# Designing a minibinder against a fern dirigent protein

The site on this dirigent protein from Ceratopteris richardii poses a problem of mixed chemistry. Its strands and bordering loops place nonpolar side chains beside charges, hydroxyls and exposed backbone. A binder has to cover the greasy patches while offering partners to any polar groups it shields from water.

Target sequence: MAFIVAVVLSGLSETAVSAGSKPRQFKGSRLHYYTQLDVRSPGISTAFLRPINTTLSRNFGAGTLFALNVTKEVASTSKLLGSVRGYTVETSYLGFPDSWLLEVAFVEYDDGKYNGTLQLQGLAQQSLTELAITGGSGSFRGAKGYLVVTQVVDSPLSFNNLITQFNNVQLCPLHNH

Starting binder, a helical protein of 79 residues: SLEEFERKLKEYKRVARYAEEEIEGDYDSEMGKYLKEYKRILKEYEEALEAGESDEKLDSLIRELLKVMTKFYENMPND

In silico complex, binder last:
């Protein structure tokens, strides 16, 4: 189901329109945010791809689709900055956690000063994941680097069926692409 | 399982290495103090694992590691 966020209050107030202006280029080397993984809600779905044969391989072929909120602070109710959307797929007969999951995703990020996307790909682990940043758009055009995702404790962790993750982006210098 | 706890030890050591890069040698900062605490607990976890201590003890140490890293990241400045 597509969320339509554009309840535009017509005529008398407009959401800010940035048509015709270039996004401000992010020139820093560091960016961080939190992602909020809801294991029950439409934010994650294990029905995306089913395992091929659980007798012969643990989860080969299984896929999970996700759309997680990006927040400024560890609390899931803190300022919403965007979303991370993508999937993981088990591509090894050894199975997780003896092999890592293929992850392909992108982050939509808008903190009011910088807005754009980061494109992510790599292998996901349980407690710590490092992903390559393969590109970006808007404020992050030409981005290269990596992202480290670390599980953190949001009190209480299992109470809300949320897993909160710290995301630490580290970018290569963009000058002279 | 023992394999799972051993796998987690390796992952937590990598977390510590990334955190060391973050503080850039400033162990007197708030982040630096939490990293020292994280490393202390990580050593305790490694020793408990080698000594064959209970799953409950190991899980308790893991919960403490995660709690300390939450505080570490809460002290990180935003760009």

The binder meets the target through helix 1, helix 3 and a C-terminal tail. All structures and binding effects here are computed, and only experiment could confirm them. Each design is made from the best one so far, called the incumbent, and is compared with it. Swaps always refer to binder residues.

## Helix 1 and its polar contacts

The first design is Glu22Arg. In helix 1 of the starting binder, Glu22 forms a salt bridge with target Arg30 and a hydrogen bond to target Asn168. One would expect this variant to bind far more weakly than the incumbent. It yields no reliable model of the complex, so there are no new contacts to read. The likely cause is that an attractive charge pair has become two arginines facing each other. Glu22 stays.

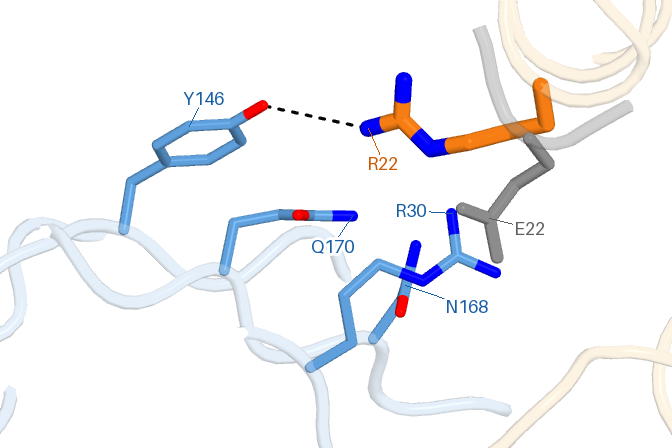
Glu22Arg near target Arg30, Asn168 and Gln170, with the old side chain in gray, the new one in orange and target residues in blue. Here and below, any dashes link polar atoms that lie close in one sampled model; the text follows the consensus of the predictions, so the two can differ.

Glu11Asp shortens a helix 1 side chain that rests on target Ser127 and hydrogen-bonds to both its side chain and its backbone. Once the swap is introduced, the predicted interaction strengthens. Asp11 still lies against Ser127 but makes neither hydrogen bond, and binder Asn78 loses touch with target His32. These contacts do not explain the gain, though a shorter acid may simply fit this loop more easily. Asp11 is carried forward in the new incumbent.

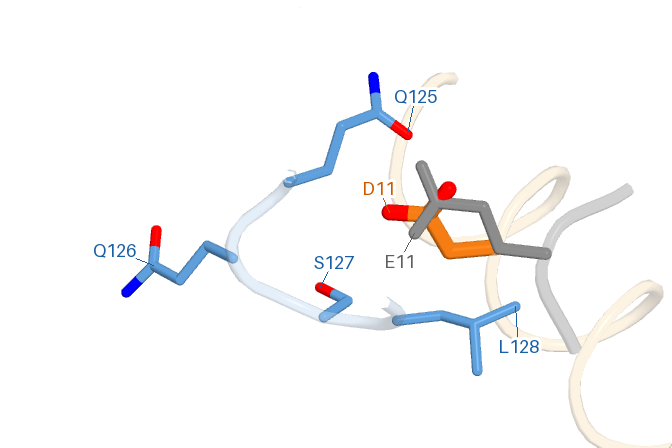
Glu11Asp beside the target loop containing Gln125, Gln126, Ser127 and Leu128.

## Helix 3 and the loop after helix 1

Leu66Phe puts an aromatic ring on helix 3, where the incumbent's leucine lies against target Gln151 and Val152. If this swap is made, binding is likely to be poorer. The ring keeps Gln151 and exchanges Val152 for Val153, while binder Asp11 and Arg14 pick up hydrogen bonds to the target's Ser127 and Leu128 backbone, respectively. The contacts offer no clear cause, but the ring may sit less comfortably than leucine in this pose. The swap is dropped.

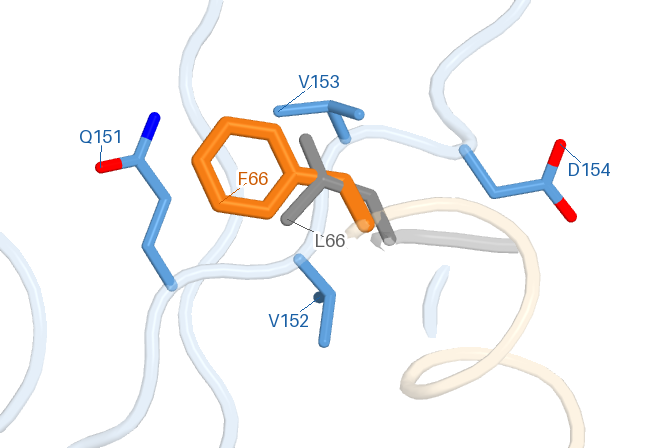
Leu66Phe alongside target Gln151, Val152, Val153 and Asp154.

Asp28Glu lengthens an acid in the loop after helix 1, where the aspartate has no lasting contact with the target. For this swap, the predicted binding verdict is neutral. Glu28 also stays clear of the target, although the binder's tail gains contacts with target Gly28, Ser29 and His32. Keeping the same charge away from the interface plausibly changes little, and the incumbent stands.

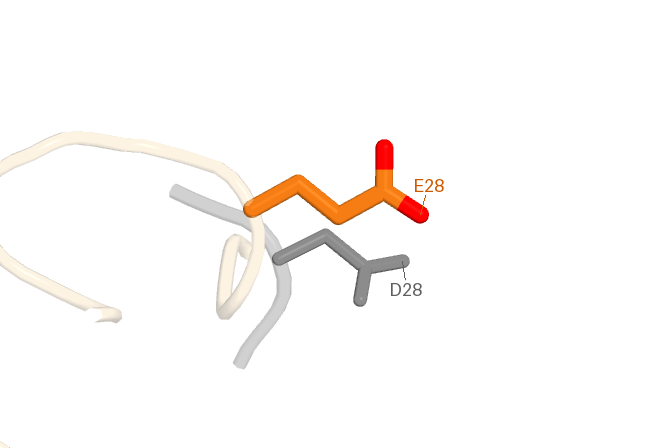
Asp28Glu, with no target residue near enough to be drawn.

## The length of helix 1, and the tail

Tyr18Phe removes a hydroxyl from helix 1. The tyrosine covers target Leu128 and Val148 and hydrogen-bonds to target Glu130. In the model, the variant looks like a worse binder than the incumbent. Phe18 covers the same nonpolar residues but cannot bond to Glu130, and new tail contacts with target His32 and Ser29 do not make up the difference. The swap seems to give up an interaction without adding any surface in return, so Tyr18 is retained.

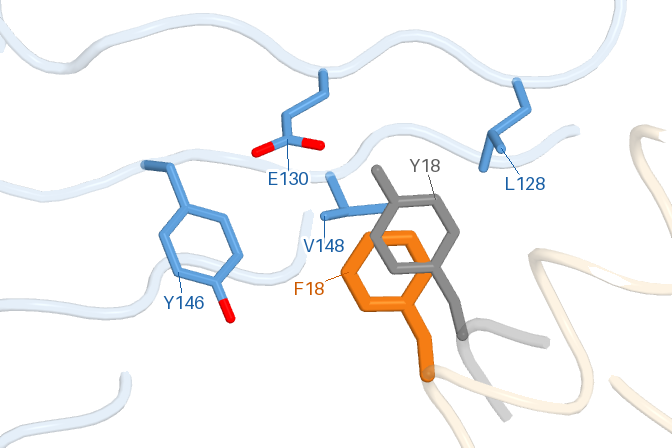
Tyr18Phe among target Leu128, Glu130, Tyr146 and Val148.

Lys10Ala/Pro77Met changes two distant places. Lys10, on helix 1, forms a salt bridge with target Asp98, while Pro77, in the tail, only grazes target His32. Per the model, the pair probably lowers affinity sharply, and no dependable bound arrangement emerges. The lost charge pair, a more flexible tail or both could be responsible, and this design cannot separate them. Neither swap is kept.

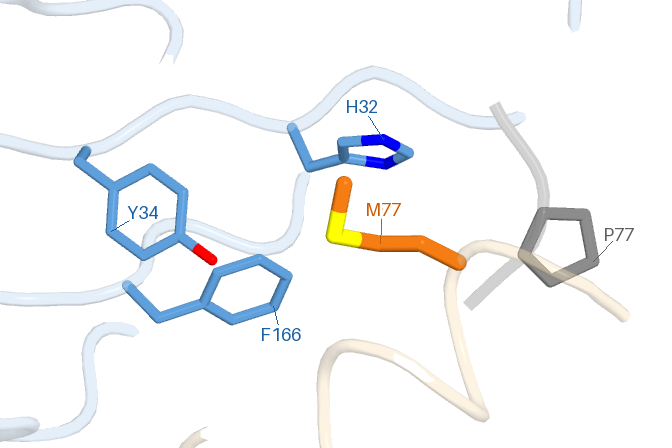
The Pro77Met swap near target His32, Tyr34 and Phe166.

Arg7Glu reverses a charge early in helix 1, where the arginine leans on target Asp98 and forms a salt bridge with it. One would expect this design to hold the target less tightly than the incumbent does. Glu7 makes no persistent target contact, although the tail gains packing against target His32 and Gly28. An acid cannot replace the bridge and may be repelled by Asp98, which would account for the loss. Arg7 stays.

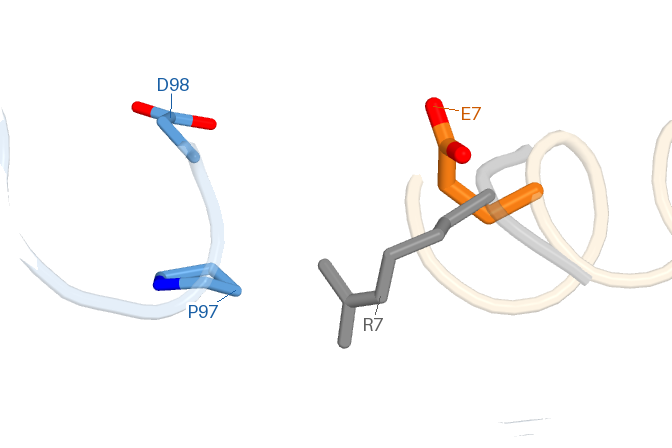
Arg7Glu near target Pro97 and Asp98.

Tyr18Trp returns to the tyrosine that covers target Leu128 and Val148 and bonds to target Glu130. With tryptophan in place, the computed interaction grows stronger. Trp18 forgoes the Glu130 bond but extends its packing to target Thr150, and the binder shifts on the target. In the tail, Met76 reaches target Asn168, Pro77 settles on target Arg30, and Asn78 bonds to the backbone of target His32. Meanwhile, binder Glu22 loses its bond to Asn168 and binder Leu66 leaves target Gln151.

Read alongside Tyr18Phe, this suggests that the Glu130 bond is dispensable when a larger ring supplies more coverage, though the reseated tail may share in the gain. The Trp18 design becomes the incumbent.

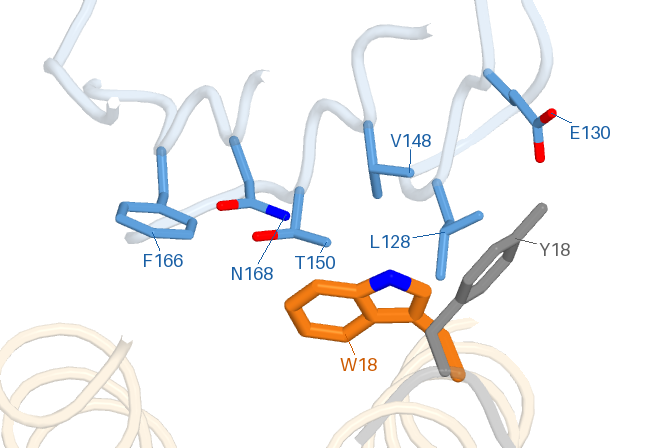
Tyr18Trp with target Leu128, Glu130, Val148, Thr150, Phe166 and Asn168.

## Helix 3 and the tail against the strands

Leu66Phe is now tried in the shifted pose, where the leucine touches target Val153. If the swap is made here, binding is likely to be comparable to the incumbent's. Phe66 lies on both Val152 and Val153 of the target, with no evident net benefit. The same swap was unfavorable earlier, so its effect appears to depend on how helix 3 is seated. Leu66 remains in the incumbent.

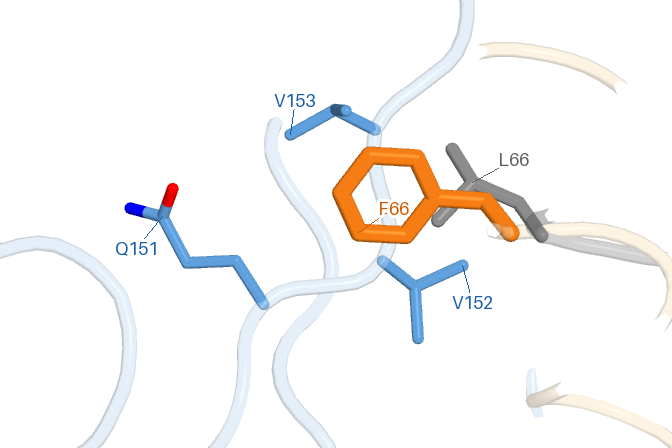
Leu66Phe in the Trp18 background, beside target Gln151, Val152 and Val153.

Asn78Asp turns an amide in the tail into an acid of nearly the same shape. The asparagine rests on target His32 and hydrogen-bonds to its backbone. Here the modelled verdict is strongly unfavorable. Asp78 keeps the packing but loses the bond. Binder Trp18 also leaves target Thr150 and binder Asp79 leaves target Phe26, despite scattered gains elsewhere. Asparagine can donate a hydrogen bond to a backbone carbonyl, whereas a charged aspartate cannot, which is a plausible reason for so large an effect. Asn78 is kept.

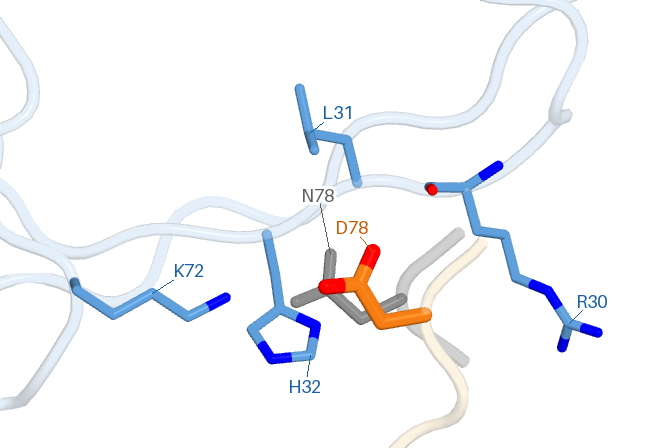
Asn78Asp near target Arg30, Leu31, His32 and Lys72.

Pro77Val replaces the tail's proline, which now sits against target Arg30. The variant looks, by prediction, like a much worse binder than the incumbent, and the model cannot place it on the target with confidence. Proline restricts the backbone and may hold the neighboring residues ready to bind, a job that valine's nonpolar bulk would not do. That reading also fits Lys10Ala/Pro77Met, without clearing Lys10Ala of a part in that result. The proline stays.

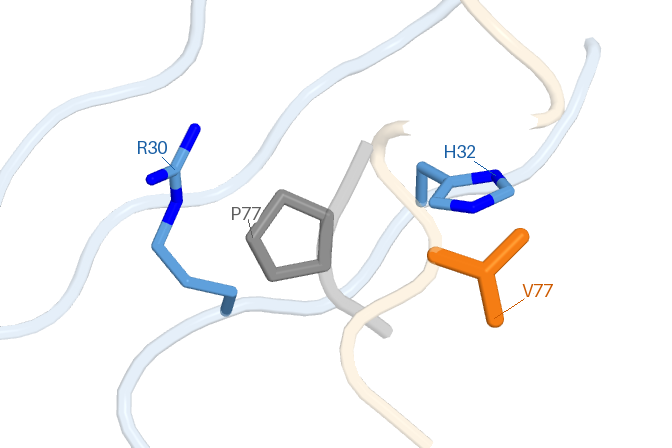
Pro77Val near target Arg30 and His32, with the variant superimposed on the earlier design's pose.

Met76Leu exchanges one nonpolar tail residue for another. The methionine lies across target Phe166 and Asn168. According to the model, this swap probably causes a steep drop in affinity. Leu76 touches the same residues, so the contacts alone do not explain it. Methionine's slender, flexible chain may follow this surface in a way that branched leucine cannot. Met76 is retained.

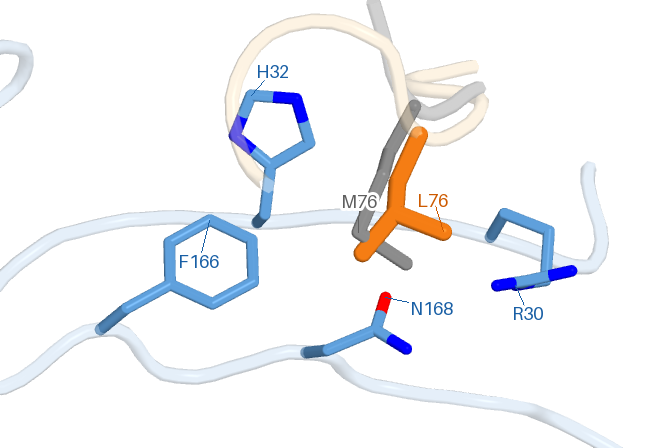
Met76Leu among target Arg30, His32, Phe166 and Asn168.

Asp79Tyr alters the binder's terminal residue. The aspartate nestles against target Phe26, Gly28 and Arg30, bonds to the backbone of Ser29 and Arg30, and pairs its own backbone with that of Arg30. One would expect the tyrosine variant to bind more weakly than the incumbent. Tyr79 keeps the backbone pairing and the Phe26 contact, reaches target Leu31 and Tyr114, and bonds to target Asp111. However, it gives up the other bonds to Ser29 and Arg30. A compact carboxylate seems to suit this stretch of backbone better than a large ring, and Asp79 stays.

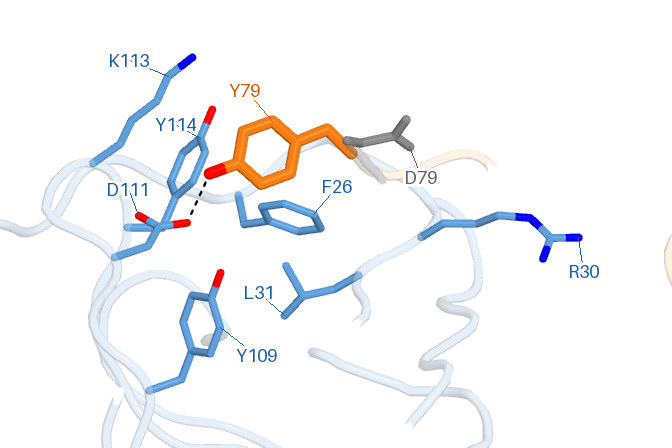
Asp79Tyr with target Phe26, Arg30, Leu31, Asp111 and Tyr114.

## The helices and the target's loops

Arg14Ser trims a long helix 1 side chain that lies on target Leu128, bonds to its backbone and also bonds to target Gln125. Once serine is introduced, the predicted interaction persists essentially unaltered. Ser14 merely brushes Leu128. The arginine's bonds may be worth little after the cost of shedding water and immobilizing a flexible chain. The incumbent is unchanged.

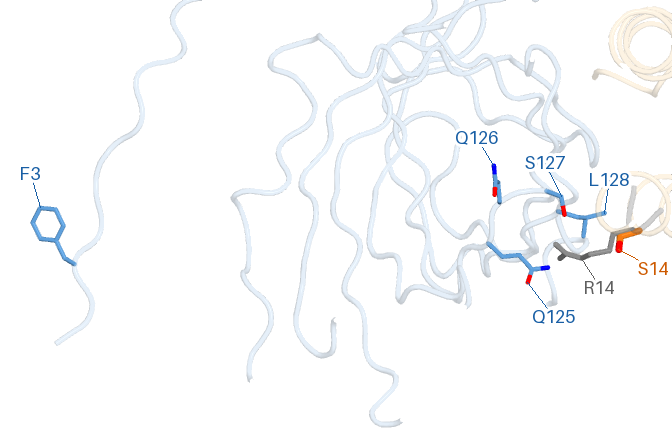
Arg14Ser beside target Gln125, Gln126, Ser127 and Leu128.

Arg14His/Leu66Trp alters both contacting helices. Arg14 engages target Gln125 and Leu128 as just described, and Leu66 touches target Val153. If both swaps are made, binding is likely to be better. His14 rests on target Ser127 and hydrogen-bonds to it. Trp66 stretches along the target from Val152 to Ser155 and bonds to the Val152 backbone. Binder Lys8 and Thr70 gain contacts with target Asp154 and Val74, respectively, while Trp18 loses Thr150.

Tryptophan offers more surface than phenylalanine and has a ring NH to donate, which may suit this strand edge. Neither swap is tested alone, however, so the credit belongs to the pair. Both enter the new incumbent.

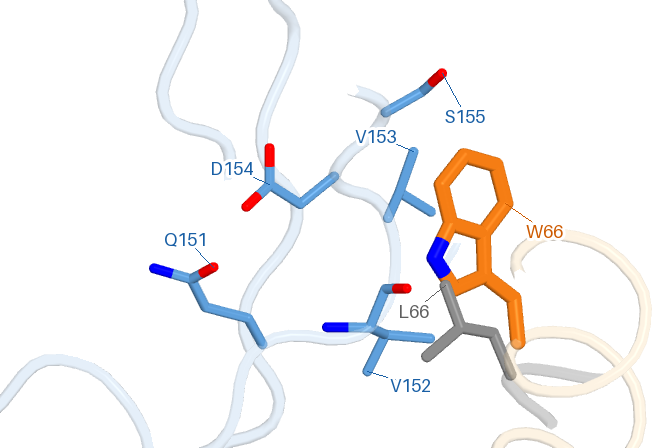
The Leu66Trp swap along target Gln151, Val152, Val153, Asp154 and Ser155.

Leu65Ile changes the branching of a helix 3 residue that has no regular contact with the target. For this design, the computed verdict is neutral. Ile65 likewise stays off the target, and a new hydrogen bond from binder Glu22 to target Gln170 brings no clear advantage. The helix seems to tolerate a conservative change here, but it is not carried forward.

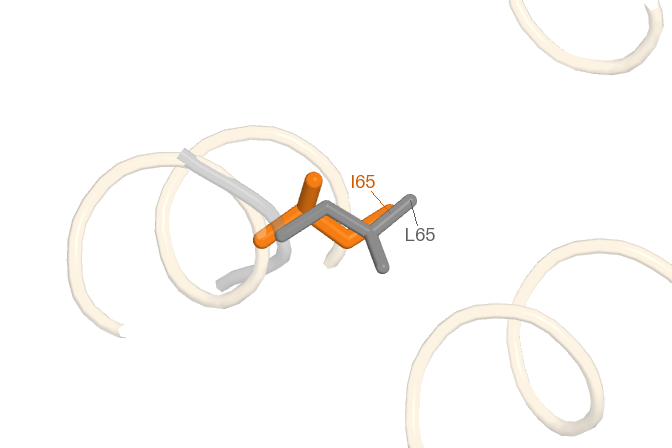
Leu65Ile, with no target residues close enough to show.

Asp59Trp places a large ring on helix 3, where the aspartate hydrogen-bonds to target Ser155 and lies against target Leu157. In the prediction, this looks like a far poorer binder than the incumbent, with no trustworthy docked structure. Tryptophan removes the carboxylate that partners Ser155 and may be too bulky for the space beside the loop. Asp59 is kept.

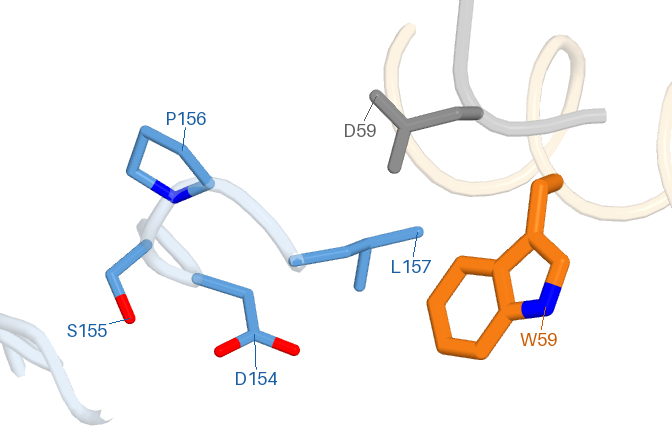
Asp59Trp near target Asp154, Ser155, Pro156 and Leu157.

## What the target asks of a binder

The best design overall carries Glu11Asp/Arg14His/Tyr18Trp/Leu66Trp. It is predicted to bind far better than the starting binder, and its interface is modelled with confidence.

Final sequence: SLEEFERKLKDYKHVARWAEEEIEGDYDSEMGKYLKEYKRILKEYEEALEAGESDEKLDSLIRELWKVMTKFYENMPND

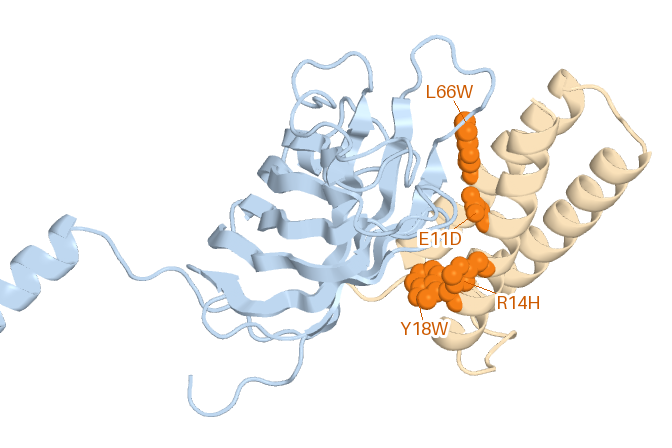
The whole final complex, with the target in pale blue, the binder in pale orange and the side chains that differ from the start as orange spheres.

On helix 1, the predictions favor a broad aromatic at position 18 over target Leu128 and Val148, an acid at 22 facing target Arg30, and a short acid at 11 beside target Ser127. Position 14 is more permissive, and its histidine is supported only together with Trp66, which lines the target from Val152 to Ser155. On helix 3, a small polar residue such as Asp59 suits target Ser155.

The tail appears especially sensitive. The predictions favor flexible methionine at 76 against target Phe166, proline at 77, a hydrogen-bond donor at 78 for the target's His32 backbone, and a compact acid at 79 for the backbone of target Ser29 and Arg30.

Some features of the final model remain untested. Binder Tyr73 bonds to target Thr150 and covers Val152 and Phe166, binder Lys8 forms a salt bridge with target Asp154, and binder Glu74 sits near the like-charged target Glu73.

The predictions argue against reversing the charge at 22, adding bulk at 59 or 79, and assuming that similar residues are interchangeable in the tail. They also disfavor an acid at 7, although that result comes from an earlier pose with Arg7 next to target Asp98.